Designing a minibinder for an Alteromonas phosphate-binding protein

The target is the phosphate ABC transporter substrate-binding protein from Alteromonas.

Target sequence: MKTHTLLLAILFVTFASFARCDEVIIVANLEAQEAPTEKWQIRDIFMGNSSDWDIEPVGLHPSNTARAIFNTKFIALTESRIQGYWAQMRFSGRKTPPKEFRSQEEALAYVLNNKNSMTYVLSNTEVPQGLVVLFKGQ

Starting binder: SFDARKFSPRVVRAVRRAARRARRRRRRGELRNTDLDLVFALFDALDEVGLYDTLSDEELSELYSEVKRLVAQ

Predicted structure:
């Protein structure tokens, strides 16, 4: 009885801890404009449908863990579907995808140095002073 | 221009279904018929019949152009 109860408790704690490592936040450098408040607005900005927004999105290389989480939580599309979309936009000459960095540190440095830009990072990332953090805890 | 004879009847039906769905969802305020909305209306319709992975980027571009044309009517 006690042994099975301890094993179940350990498994439960481990599972809960693992689940909380899979979150991203949006980090923006905004000049005299309101922050996006809805996830669909973030999706619009990152997918090149940003006529209502003057914010440059930058992202991470497909191999980065934060990108996979961002795609799931904000875009709601697989990497294959996103790449297919951008292939169509580039093939037609309409749009180009966000600039991509290999690391969160490079993306944050870009955003820090470029007003009206944004990126995404893992939720446990230390964010430089002066940047706006959005969607924390979501 | 779009040549329906170039594609299978199943592909042509999927394109037309995508356009009808996009127009209906726009009328209900669920979509704005942006490039994002229309590309995924096409991709979803093709994926539902297992044909998305069978088409080249050039073929998808032609089908996407036809979806845009039909939605604009």
């Amino acid at each position: 009885m006690k042994t099975h109860t301890l094993l179940l408790a350990i498994l439960f704690v481990t599972f809960a801890s693992f689940a909380r490592c899979d979150e991203v936040i949006i980090v923006a450098n905004l000049e005299a404009q309101e922050a996006p408040t809805e996830k669909w607005q973030i999706r619009d900005i990152f997918m090149g449908n940003s006529s209502d927004w003057d914010i440059e999105p930058v992202g991470l290389h497909p191999s980065n863990t934060a990108r996979a989480i961002f795609n799931t939580k904000f875009i709601a599309l697989t990497e294959s579907r996103i790449q297919g979309y951008w292939a169509q936009m580039r093939f037609s000459g309409r749009k180009t995808p966000p600039k991509e960095f290999r690391s969160q540190e490079e993306a944050l440095a870009y955003v820090l140095n470029n007003k009206n830009s944004m990126t995404y990072v893992l939720s446990n990332t230390e964010v430089p002073q002066g940047l706006v953090v959005l969607f924390k805890g979501q | 221009s779009f040549d329906a004879r170039k594609f299978s009847p199943r592909v042509v039906r999927a394109v037309r279904r995508a356009a009808r769905r996009a127009r209906r969802r726009r009328r209900r305020g669920e979509l704005r018929n942006t490039d994002l909305d229309l590309v995924f209306a096409l991709f979803d319709a093709l994926d539902e019949v297992g044909l998305y992975d069978t088409l080249s980027d050039e073929e998808l571009s032609e089908l996407y152009s036809e979806v845009k044309r039909l939605v604009a009517q």

All structures and binding outcomes here are predictions from computer-generated interfaces, not measurements.

Trial 1. What does Phe40Tyr/Asp44Tyr/Asp47Pro do in the binder's second helix? Prediction: it underperforms the starting design in silico, so that design remains the baseline. Originally Phe40 rests on target Leu77, and binder Asp44 and Asp47 form salt bridges with target Arg81. The variant has no reliable pose. Losing the charges or putting proline in a helix could be responsible, but the mutations cannot be judged separately.

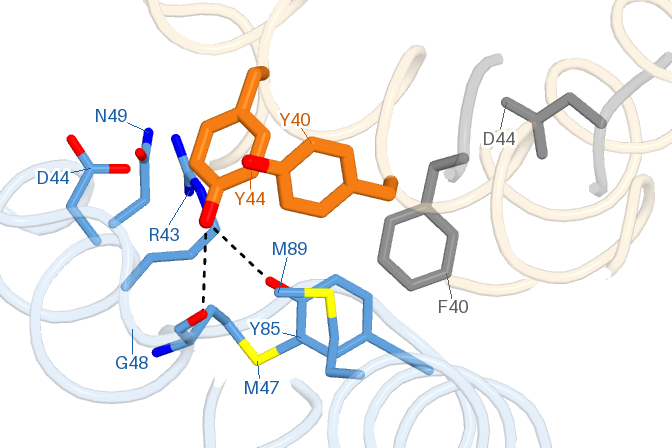
Phe40Tyr and Asp44Tyr with target residues including Arg43, Met47 and Tyr85; old side chains are gray, new ones orange and the target's blue. In every panel, a dashed line is a polar contact in that particular model; the description keeps to bonds found in a majority of the models.

Trial 2. How does the loop mutation Thr34Asp fare? Prediction: it roughly matches the baseline in silico and is not kept. Thr34 lies against target Asn49, whereas aspartate finds no lasting partner, which suggests that this contact contributes little.

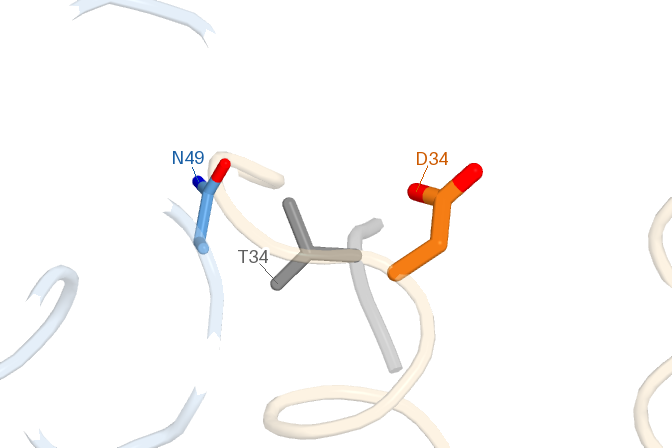
Thr34Asp with target Asn49.

Trial 3. What follows from Asp35Ile, in the second helix? Prediction: the variant underperforms in silico and is dropped. Asp35 leans on target Met89 and pairs with target Lys95. Isoleucine might suit the methionine but cannot form a salt bridge, which may be why no dependable pose emerges.

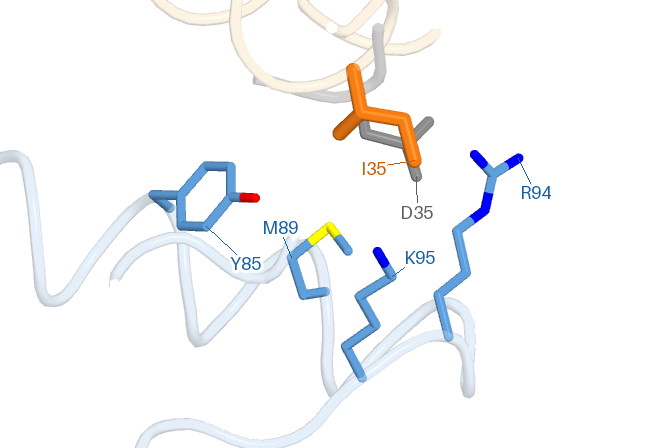
Asp35Ile with target Tyr85, Met89, Arg94 and Lys95.

Trial 4. And Leu36Phe, one position along? Prediction: it outperforms the baseline in silico and takes its place. Leu36 touches target Arg43, Met47 and Tyr85. Phenylalanine keeps Met47 and Tyr85 and trades Arg43 for Asn49 and Leu77, while binder Asp35 comes to rest against target Arg94. The broad ring probably covers this largely hydrophobic patch more fully.

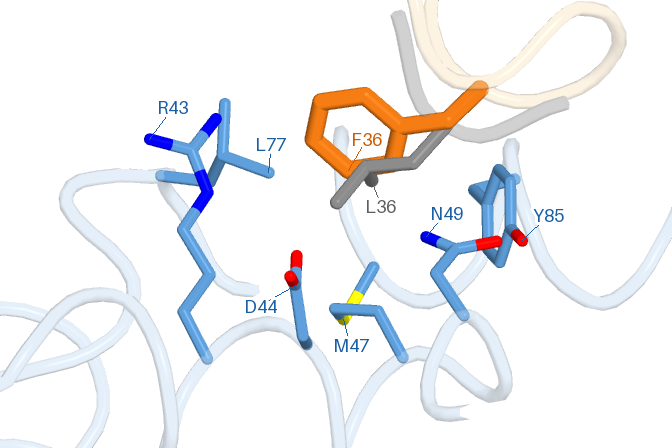
Leu36Phe with target Arg43, Met47, Asn49, Leu77 and Tyr85.

Trial 5. What happens when Asp35Asn/Phe40Tyr/Tyr52Asn alters the second helix and the following loop? Prediction: it underperforms in silico by a wide margin, and the baseline stands. In the baseline, Asp35 forms a salt bridge with target Arg94, Phe40 sits against target Leu77, Arg81 and Tyr85, and Tyr52 grazes target Ser80, Arg81 and Gly84. The variant's placement is uncertain. The lost charge, the added hydroxyl and the missing loop ring are all possible causes.

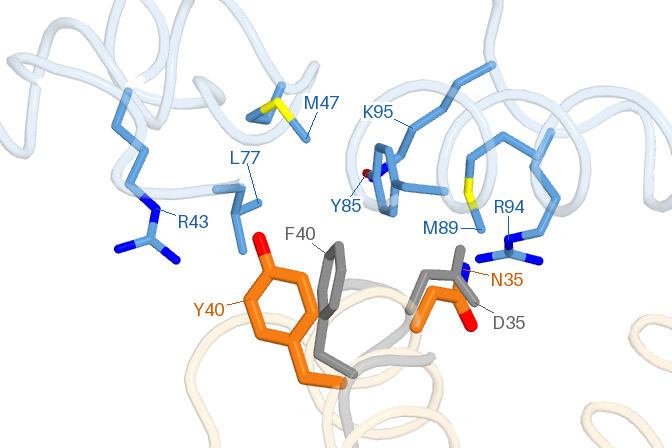
Phe40Tyr and Asp35Asn, laid onto the earlier design's pose, with target Leu77, Tyr85, Met89, Arg94 and Lys95.

Trial 6. What does Ser61Asp do in the third helix? Prediction: it underperforms in silico and is set aside. Ser61 makes a backbone hydrogen bond with target Gln88 and lies against target Phe91. Aspartate yields no trustworthy pose, perhaps because a negative charge is poorly accommodated beside that aromatic ring.

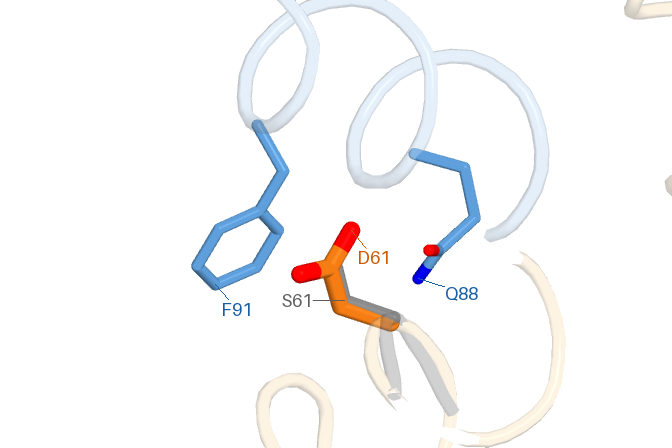
Ser61Asp, laid onto the earlier design's pose, with target Gln88 and Phe91.

Trial 7. How does the second helix respond to Phe36Ser? Prediction: the design underperforms heavily in silico, so phenylalanine stays. Its ring spans target Met47, Asn49, Leu77 and Tyr85. Small, polar serine would leave much of that patch uncovered, a likely reason the model cannot place the binder with confidence.

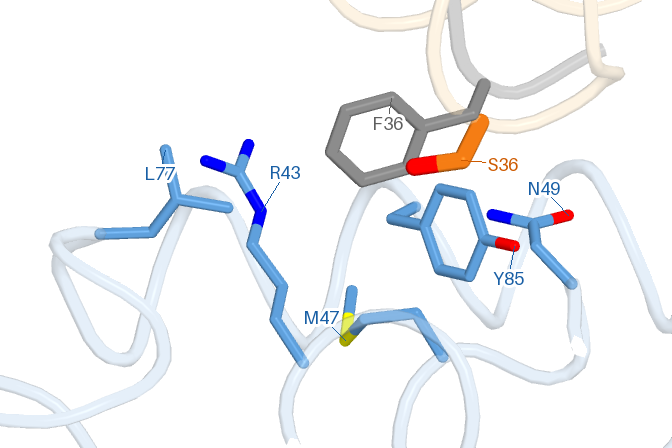
Phe36Ser with target Met47, Asn49, Leu77 and Tyr85.

Trial 8. What comes of Asp57Glu, in the third helix? Prediction: it underperforms in silico and is not adopted. Asp57 fits against target Ala87 and Phe91 and makes a backbone hydrogen bond with target Gln88. Glutamate keeps the bond but loses the packing. Since the charge is unchanged, the shorter side chain seems to be the better shape.

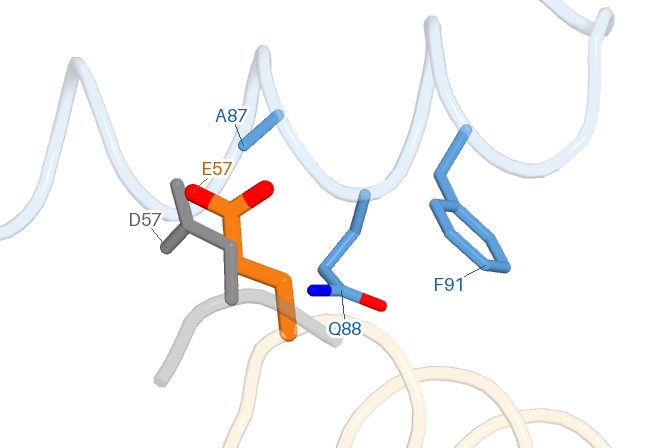
Asp57Glu with target Ala87, Gln88 and Phe91.

Trial 9. Where does Phe43Asn, in the second helix, leave the design? Prediction: it greatly underperforms the baseline in silico and is discarded. Phe43 lies over target Arg81, Gly84 and Gln88, where glycine's lack of a side chain leaves room for a ring. Asparagine gives no convincing pose, presumably because it is too small and polar to fill that space.

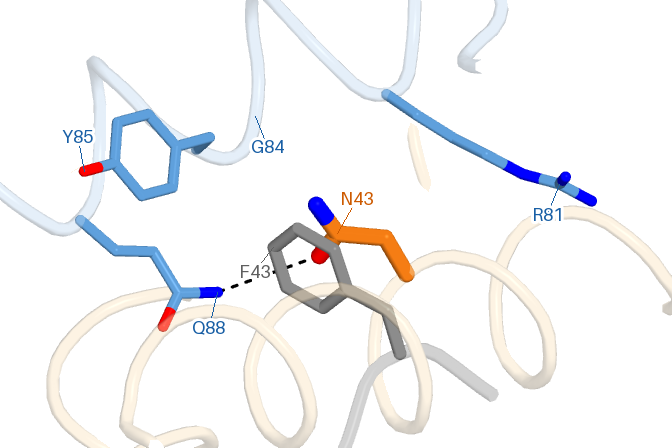
Phe43Asn with target Arg81, Gly84, Tyr85 and Gln88.

Trial 10. What about Phe36Ile, in the same helix? Prediction: this variant underperforms in silico, and Phe36 is retained. The ring's contacts with target Met47, Asn49, Leu77 and Tyr85 give way to an uncertain pose. Leucine, isoleucine and serine all trail phenylalanine, serine by a large margin, so both hydrophobicity and size appear to matter.

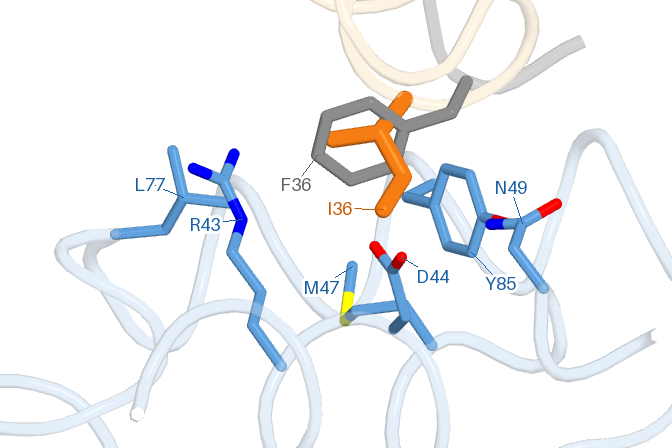
Phe36Ile with target Met47, Asn49, Leu77 and Tyr85.

Trial 11. What is the effect of Leu60Ala, in the third helix? Prediction: it underperforms severely in silico and goes no further. Leu60 only brushes target Gln88, yet alanine leaves the binder without a reliable pose. So light a contact does not explain the loss; leucine may also support the binder's own helix packing.

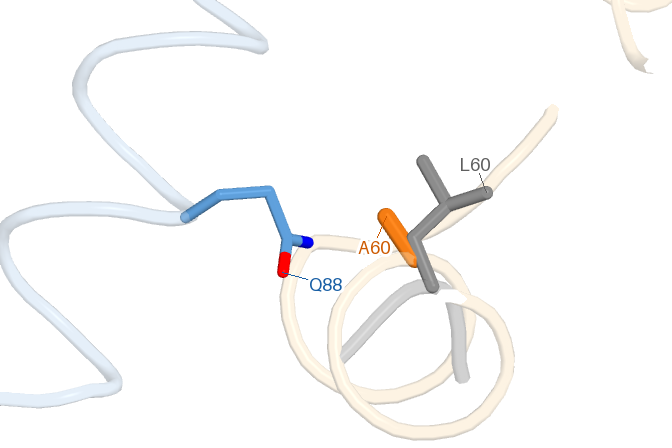
Leu60Ala with target Gln88.

Trial 12. How does Phe40Asp/Asp47Asn/Tyr52Phe fare, across the second helix and the next loop? Prediction: it underperforms by far in silico, leaving the baseline unchanged. It puts a charge where Phe40 meets target Leu77, Arg81 and Tyr85, neutralizes Asp47, a salt-bridge partner of Arg81, and removes the hydroxyl from Tyr52 near target Ser80. No dependable pose results. The first two changes look costly chemically, though none is tested alone.

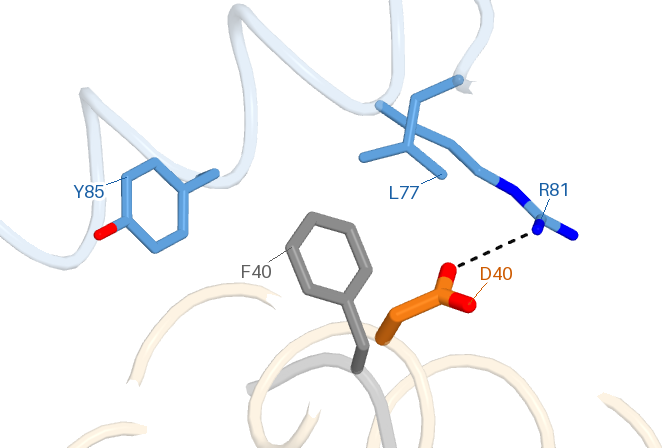
Phe40Asp with target Leu77, Arg81 and Tyr85.

Trial 13. What does Tyr52Leu do in that loop? Prediction: it underperforms in silico, and tyrosine is kept. Tyr52 lightly touches target Ser80, Arg81 and Gly84, while leucine holds no steady contact. The longer aromatic side chain may be needed to reach this helix of the target.

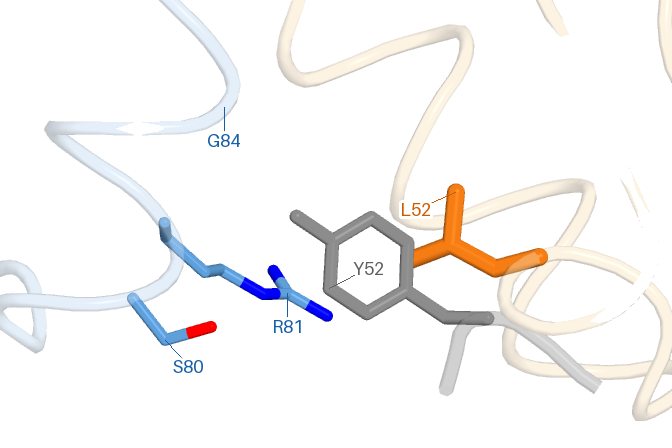
Tyr52Leu with target Ser80, Arg81 and Gly84.

Trial 14. What happens with Ser61Asn, in the third helix? Prediction: the variant outperforms in silico and becomes the baseline. Asparagine preserves serine's backbone hydrogen bond with target Gln88 and its packing on target Phe91, and adds further hydrogen bonding to Gln88. Binder Asp35 loses its packing on target Arg94. Asparagine resembles aspartate in size but is neutral and can donate a hydrogen bond, which may explain their opposite outcomes.

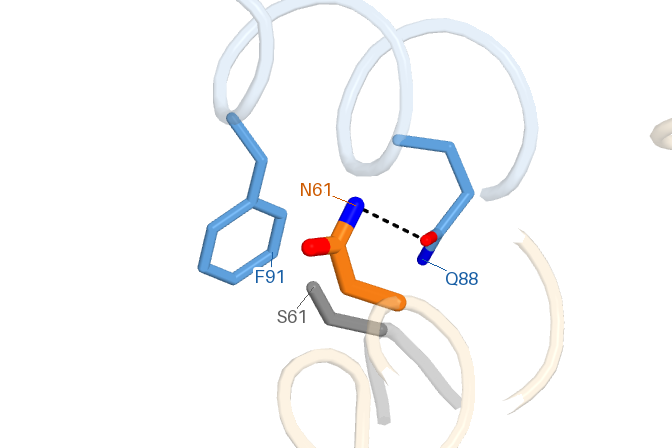
Ser61Asn with target Gln88 and Phe91.

Trial 15. How does Phe40Met compare, in the second helix? Prediction: it runs about level with the baseline in silico and is not taken up. Methionine keeps phenylalanine's contacts with target Leu77 and Tyr85 but not Arg81, and binder Val39 gains contact with target Gln88. A flexible hydrophobic chain apparently serves as well as a ring here.

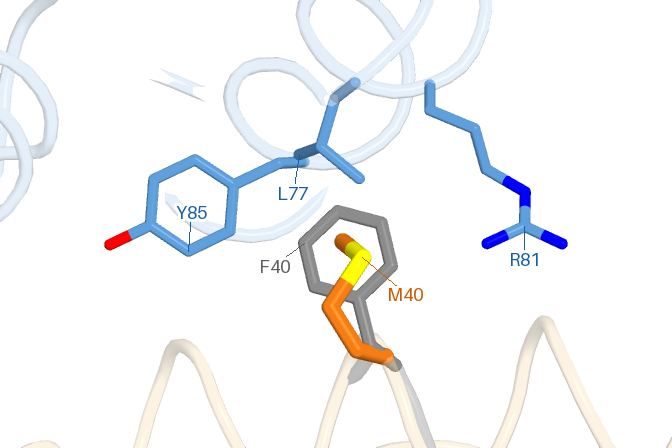
Phe40Met with target Leu77, Arg81 and Tyr85.

Trial 16. And Val39Leu, next door? Prediction: it drastically underperforms in silico, so the baseline holds. Val39 rests on target Tyr85, and with leucine the binder has no well-defined pose. The larger side chain may be crowded among its present neighbors, although the contacts do not establish this.

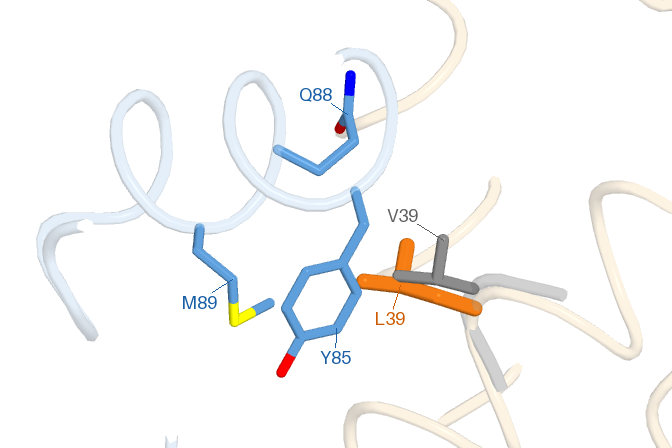
Val39Leu with target Tyr85, Gln88 and Met89.

Trial 17. What does Val39Leu/Phe40Met/Leu60Met do across the second and third helices? Prediction: the combination outperforms the baseline in silico, and all three mutations carry forward. Leu39 reaches target Gln88 as well as Tyr85, Met40 holds target Leu77 and Tyr85 but gives up Arg81, and Met60 settles against Gln88, which leucine only skimmed. Binder Asp35 loses its salt bridge to target Lys95, Phe43 and Tyr64 lose contact with target Gln88 and Met89 respectively, and binder Lys68 approaches the like-charged target Arg94.

Alone, Val39Leu is very damaging and Phe40Met is neutral, while Leu60Met is untested. Flexible methionines may make room for the leucine, but the credit belongs to the set.

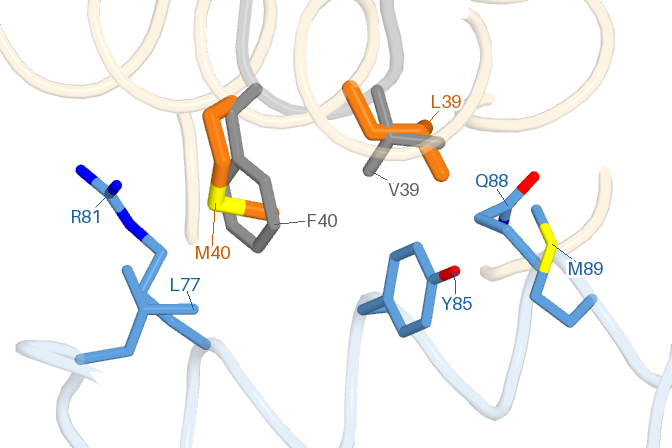
Phe40Met and Val39Leu with target Leu77, Arg81, Tyr85, Gln88 and Met89.

Trial 18. What follows from Val67Phe, in the third helix? Prediction: it outperforms in silico and is adopted as the baseline. Neither side chain steadily touches the target, so the effect is probably indirect. Binder Phe36 regains target Asn49 and Lys68 moves away from target Arg94, while binder Arg32 and Glu58 lose their packing on target Trp40 and Phe91 respectively. Easing the charge repulsion could help, but the cause remains unclear.

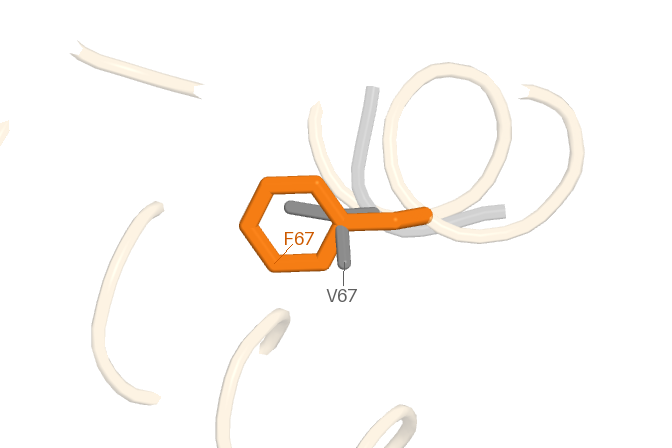
Val67Phe, with no target residue close enough to be drawn.

Trial 19. How does Met60His fare in the same helix? Prediction: it underperforms in silico, and methionine remains. Met60 lies against target Gln88, which histidine scarcely touches, and binder Phe43 loses contact with target Tyr85. A rigid, polar ring probably fits this space less well than a pliable hydrophobic chain.

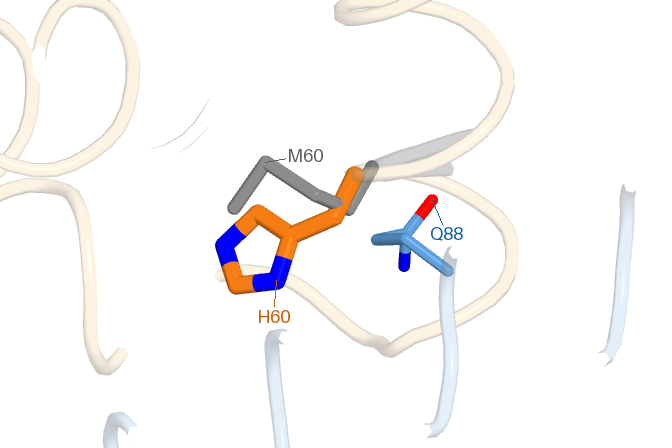
Met60His with target Gln88.

The best design overall comes from trial 18 and carries Leu36Phe/Val39Leu/Phe40Met/Leu60Met/Ser61Asn/Val67Phe. It far outperforms the starting design in silico, and its interface is predicted with confidence.

Final binder: SFDARKFSPRVVRAVRRAARRARRRRRRGELRNTDFDLLMALFDALDEVGLYDTLSDEEMNELYSEFKRLVAQ

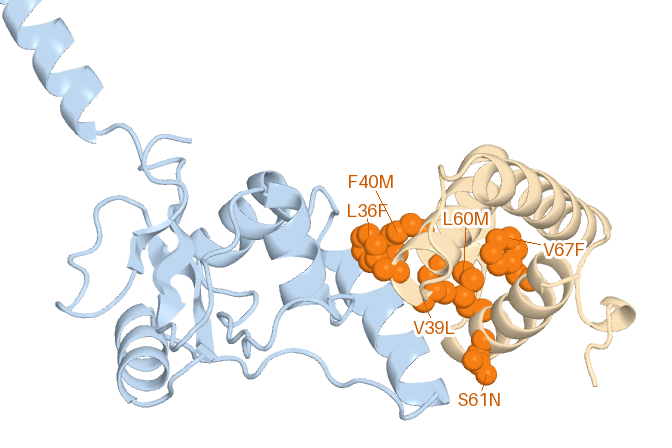
The whole final complex, with the target pale blue, the binder pale orange and the side chains that differ from the start as orange spheres.

What does this target want from a binder? The predictions favor a hydrophobic face on the second helix. Phenylalanine at binder position 36 covers target Arg43, Met47, Asn49, Leu77 and Tyr85, and phenylalanine at 43 lies over target Arg81, Gly84 and Tyr85. Position 40 accepts phenylalanine or methionine against Leu77 and Tyr85, while leucine at 39 is favored only in the company of Met40 and Met60.

Around that face, the favored design keeps binder Asp35 by target Met89 and binder Tyr52 against target Arg81. Binder Asp44 and Asp47 pair with Arg81, and binder Arg32 with target Asp44, though these salt bridges are never tested alone. On the third helix, the predictions favor short Asp57, a long hydrophobic side chain at 60 and neutral Asn61, gathered around target Gln88 and Phe91, with Phe67 helping from outside the interface.

The changes they disfavor are small polar residues at binder positions 36 and 43, isoleucine at 35 or 36, leucine at 52, glutamate at 57, alanine or histidine at 60, aspartate at 61, and leucine at 39 without changes to its neighbors.